# Designing an antibody Fv against BetI

The target is the HTH-type transcriptional regulator BetI from Pseudomonadota.

Target sequence: MGRKNIKLIRKQELIQASITAIYRHGFADLTVNQIAQDAETSTGSIHYYFGGKEALLEATMRHLLSRLHDAAVSRLSGLSQPTERLEAVVLANFDETFMSIETCRVWTQFWAYAPYHQGLSRLQKLNKARVRSNLAAELKQLFPEQSVNAMVGAVQAFMDGVWVQAAQSQHEPDLVHIQERAREFLAHSLSLRAITAE

Starting heavy and light chains, each numbered sequentially: VH: DVQLQESGPSLVKPSQTLSLTCSVTGDSVTSKAWSWIRKFPGNRLEYMGYVSPSGIIFYNPSLKSRISITRDTSKNQYYLDLNSVTTEDTATYYCANRLGAYWGQGTLVTVSA VL: DIVLTQSPATLSVTPGNSVSLSCRASQSVFEDLHWYQQKSHESPRLLIKFASKLVSGIPSRFSGSGSGTDFTLSINSVETEDFGMYFCQQSFDVLRTFGGGTKLEIK

All structures and binding effects here are computed rather than measured, and they may be mistaken.

## The CDR3 loops and CDR-L2

Does light F50->T/V94->W improve predicted affinity for the target? No, it drops sharply. In the starting design, light F50 in CDR-L2 rests against target E40 and T41, while light V94 in CDR-L3 meets target I6, I9 and R10. The variant cannot be placed reliably, so its contacts are unknown. Losing the ring or crowding the helix with tryptophan could be responsible, and the starting design remains the parent sequence.

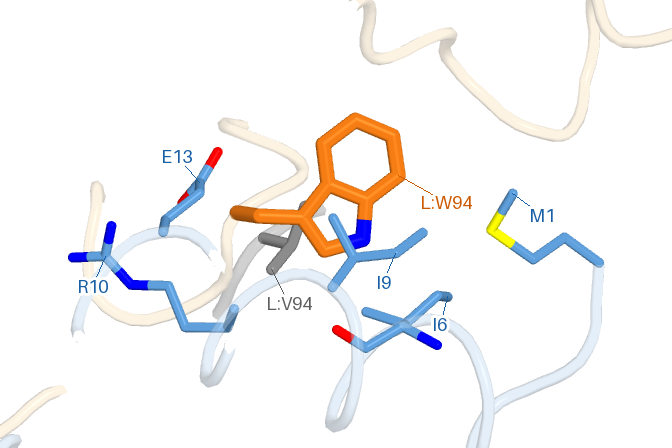
Light V94->W near target M1, I6, I9, R10 and E13, with the old side chain gray, the new one orange and the target blue. In every panel, a dashed line is a polar contact in that particular model; a bond that most other predictions lack is treated as absent in the text.

What is the predicted binding consequence of light D93->E? None. Both acids form a salt bridge with target R3 from CDR-L3, so the extra methylene seems to add little. D93 stays.

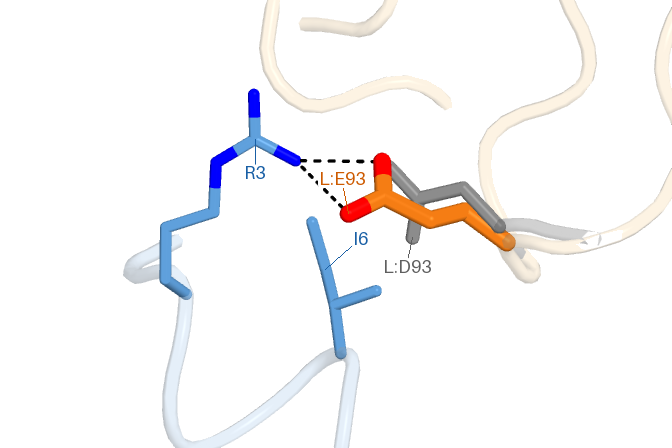
Light D93->E beside target R3 and I6.

How does heavy A101->T bind compared with the parent sequence? It is predicted to bind about as well. Neither side chain at this CDR-H3 position makes lasting contact with the target, which probably explains the indifference. The change is not kept.

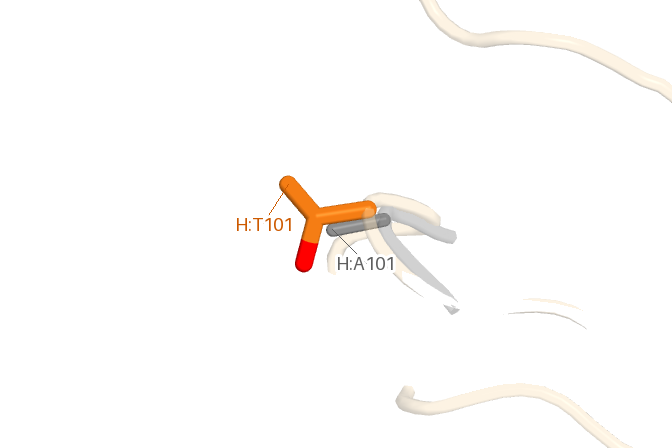
Heavy A101->T, with no target residue near enough to draw.

Would light V94->A make a stronger or weaker binder? Stronger, by prediction. Alanine still touches target I6 and I9, though no longer R10. The light F92 backbone gains a hydrogen bond to target Y49, and light L95 settles against I6. A smaller side chain may let CDR-L3 fit the target better, even though heavy R98 now lies near the similarly charged R10. This variant becomes the parent sequence.

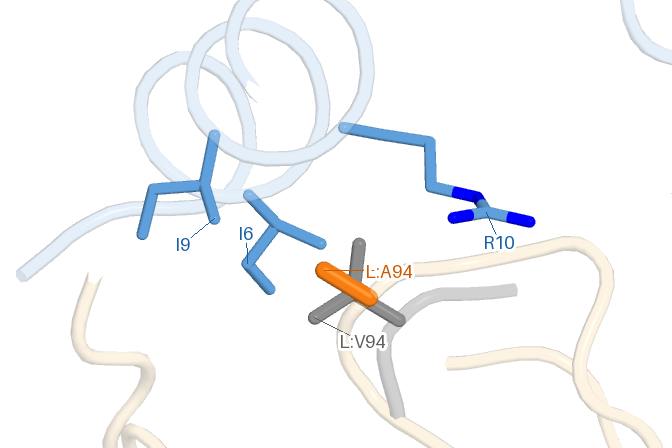
Light V94->A beside target I6, I9 and R10.

## CDR-H2 and CDR-L3

Does heavy P53->K/F58->A with light F92->L compromise recognition of the target? No, predicted recognition improves. In CDR-H2, K53 replaces a proline that had no stable contact and sits near target R24, another positive charge. Heavy A58 touches target I9, as the phenylalanine did. Light L92 keeps the backbone hydrogen bonds to target R10 and Y49 and the packing on S45 and Y48, but gives up packing on Y49.

Nearby, light D93 gains contact with target I6 and light A94 with R10. Light S91 loses its backbone bond to R10, light L95 eases off I6, and light R96 is no longer close to R10, perhaps relieving repulsion. No single change can be credited, and all three carry forward.

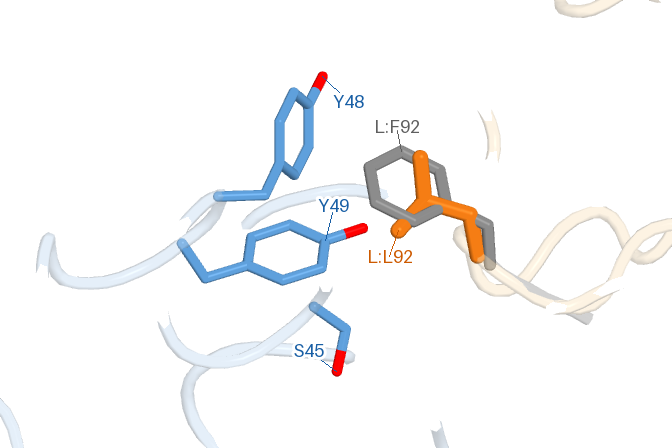
Light F92->L beside target S45, Y48 and Y49.

Is heavy I56->Y with light L95->R expected to keep, gain or lose binding? It is likely to lose binding. Heavy Y56 lies against target Q12 and E13, as isoleucine did, and light R95 presses on I6, which leucine only grazed. However, heavy S54 loses contact with target Q16. The ring may displace CDR-H2, or the arginine may be unwelcome near a positively charged helix. Neither change is kept.

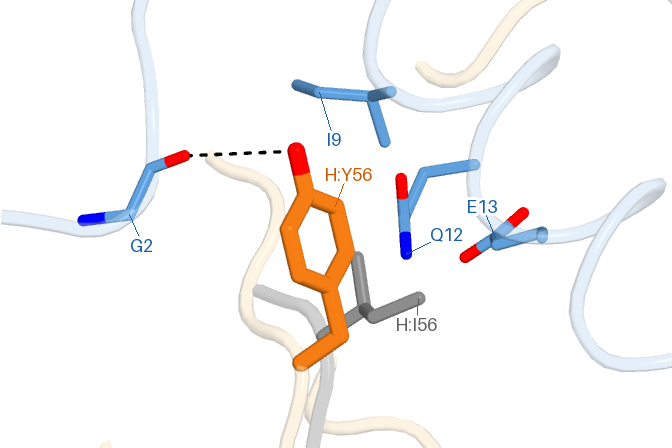
Heavy I56->Y near target G2, I9, Q12 and E13.

Does light L95->N improve predicted affinity? No, it holds steady. Asparagine makes fuller contact with target I6 than leucine does, but a polar amide probably gains little from a hydrocarbon neighbor. L95 stays.

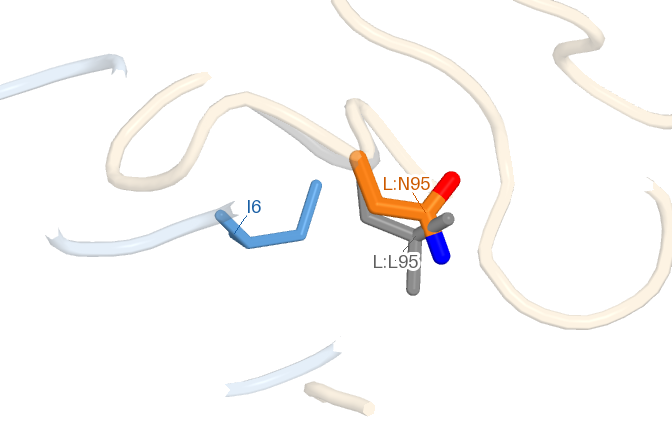
Light L95->N beside target I6.

## CDR-L2, CDR-H2 and CDR-L3

What verdict describes the predicted binding consequence of light F50->Y/D93->T? Decline. Tyrosine keeps the packing on target T41 and adds a hydrogen bond to its backbone, but loses contact with E40. Threonine only skims target I6, R10 and Y49, whereas aspartate sat against I6. The new bond apparently fails to repay the lost packing, though either change could be at fault. The parent sequence stands.

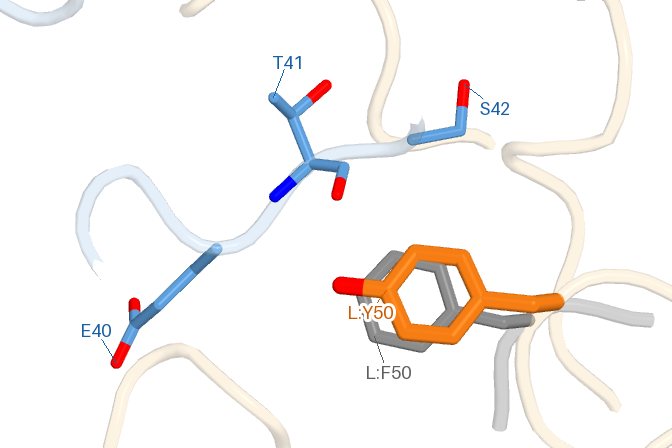
Light F50->Y beside target E40, T41 and S42.

How does heavy S52->N/I56->K compare with the parent sequence? It is predicted to bind much more weakly. N52 hydrogen-bonds to target E13, which serine hardly reached. K56, however, loses isoleucine's packing on Q12 and E13 and only brushes Q12. Heavy S54 also leaves target Q16, A58 leaves I9, and K53 moves away from R24. This suggests that CDR-H2 as a whole is unseated in this step, and both changes are dropped.

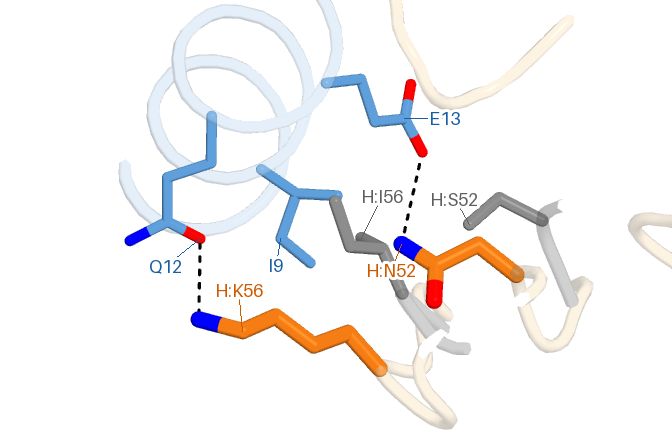
Heavy S52->N/I56->K near target I9, Q12 and E13.

Would you call light F50->Q a stronger or weaker binder? Weaker, as modelled. Glutamine still touches target T41 but not E40, and heavy R98 loses its salt bridge to E40. The phenyl ring may help hold this target loop in position for the arginine, a job that a flexible polar side chain does less well. F50 stays.

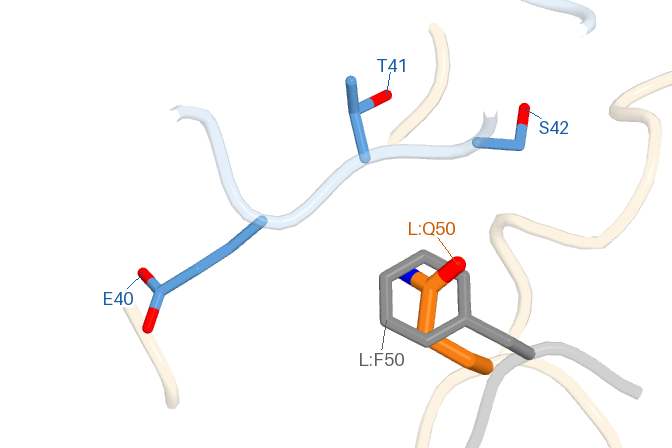
Light F50->Q beside target E40, T41 and S42.

Does heavy S54->H with light S91->G compromise recognition? No, recognition is predicted to improve. Heavy H54 keeps serine's contact with target Q16, extends to T20 and hydrogen-bonds to D38. Light G91 forms a backbone hydrogen bond to target R10, which S91 was scarcely touching. Heavy R98 adds packing on target E40 and a bond to the A39 backbone, while light Q27 bonds to Y48. Histidine's reach and glycine's flexibility may both help, and the pair enters the parent sequence together.

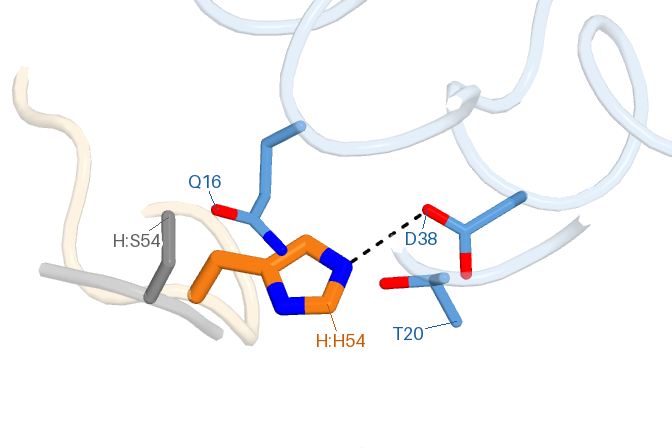
Heavy S54->H beside target Q16, T20 and D38.

## Around target R10, E13 and Y48

Should we expect heavy Y50->V to keep, gain or lose binding? It is likely to lose binding. This CDR-H2 tyrosine both packs against target E13 and hydrogen-bonds to it, while valine, shorter and lacking a hydroxyl, makes no lasting target contact. Heavy R98 also stops packing on target E40, and light A94 leaves I6. A new bond from light D93 to target Y49 and less charge crowding between light R96 and R10 apparently do not compensate. Y50 stays.

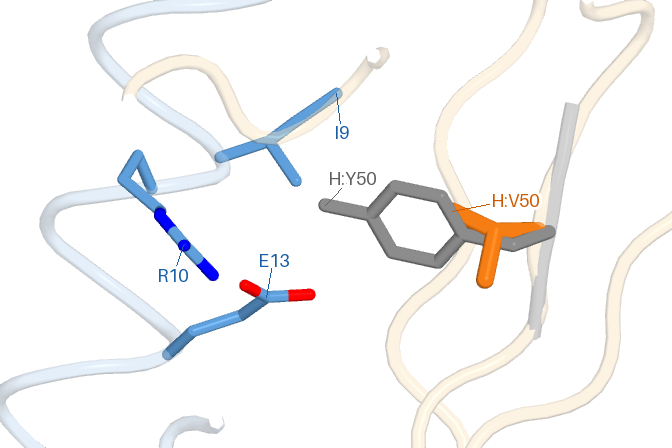
Heavy Y50->V near target I9, R10 and E13.

Does light D93->H raise predicted affinity? No, it is about level. Histidine trades aspartate's contact with target I6 for packing and a hydrogen bond on Y48. Meanwhile, light D32 in CDR-L1 loses its packing on target T41 and its hydrogen bonds to S42. The gains and losses may cancel, and D93 is retained.

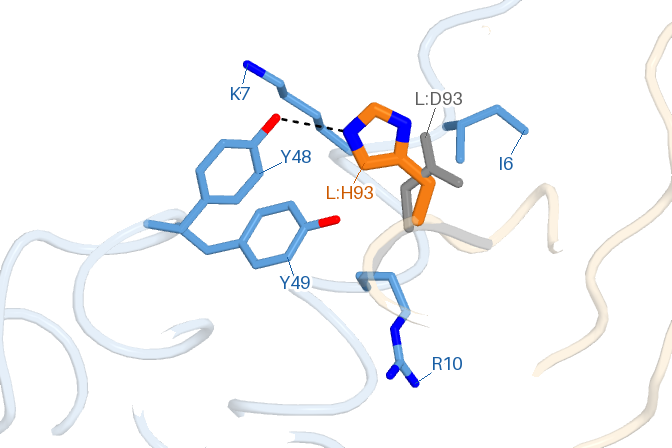
Light D93->H near target I6, K7, R10, Y48 and Y49.

What does heavy Y50->N do to predicted binding? Decline, and a steep one. Asparagine hardly reaches target E13, and heavy R98 loses its salt bridges to E13 and E40 and its bond to the A39 backbone. Light L92 gains contact with target Y49, and light D93 pairs with R3 and Y49, but this seems poor compensation. As with valine, the result suggests that tyrosine's long ring both engages E13 and supports R98. The change is discarded.

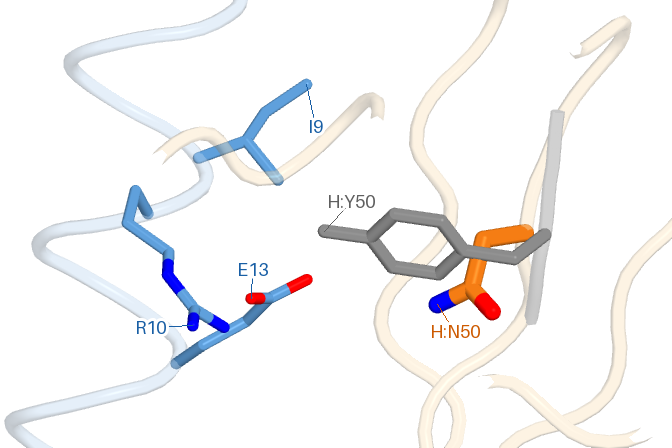
Heavy Y50->N near target I9, R10 and E13.

How does light G91->N bind relative to the parent sequence? It is predicted to bind more weakly. The backbone bond to target R10 survives, and heavy K53 gains one to the D38 backbone, but heavy R98 stops packing on E40 and light A94 on R10. Asparagine may crowd the neighboring loops, though the contacts do not establish this. G91 stays.

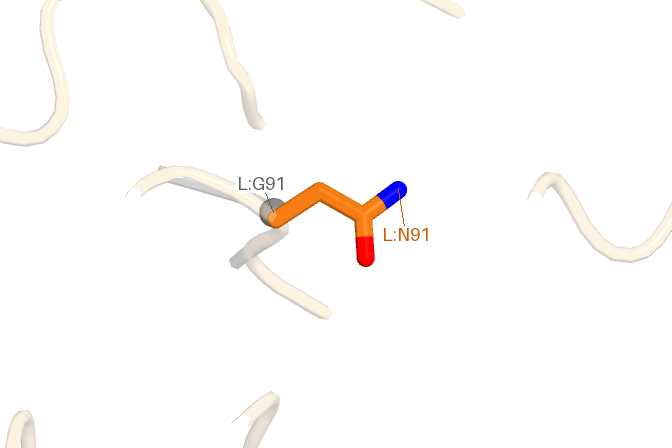
Light G91->N, with no target residue near enough to draw.

## What the target wants

The best design carries heavy P53->K/S54->H/F58->A and light S91->G/F92->L/V94->A. It is predicted to bind far better than the start, with a confidently modelled interface.

Final sequences: VH: DVQLQESGPSLVKPSQTLSLTCSVTGDSVTSKAWSWIRKFPGNRLEYMGYVSKHGIIAYNPSLKSRISITRDTSKNQYYLDLNSVTTEDTATYYCANRLGAYWGQGTLVTVSA VL: DIVLTQSPATLSVTPGNSVSLSCRASQSVFEDLHWYQQKSHESPRLLIKFASKLVSGIPSRFSGSGSGTDFTLSINSVETEDFGMYFCQQGLDALRTFGGGTKLEIK

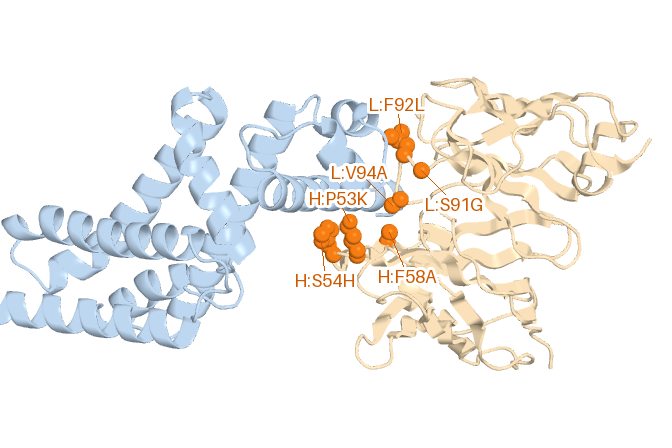
The final complex, with the target pale blue, the binder pale orange and side chains that differ from the start as orange spheres.

On the heavy chain, the predictions favor tyrosine at 50 to engage target E13, with R98 bridging E13 and E40, although R98 itself is never varied. They also favor keeping isoleucine at 56 against target Q12 and E13. H54 and K53 reach target D38 in the final model, but they and A58 are supported only in combination with other changes.

On the light chain, the predictions favor phenylalanine at 50 against the target's E40 to S42 loop, where the unvaried light D32 supplies hydrogen bonds. CDR-L3 does best with compact residues: alanine at 94 against target I6, I9 and R10, and glycine at 91, whose backbone bonds to R10. Light L92 covers target S45 and Y48. Light 93 tolerates glutamate or histidine, light 95 asparagine and heavy 101 threonine, all without predicted gain.

The predictions argue against short side chains at heavy 50, glutamine at light 50 and asparagine at light 91. Large residues at heavy 56 or light 94 are also suspect, though each appears only alongside another change. A new hydrogen bond is not favored when it costs existing packing or the salt bridges of heavy R98.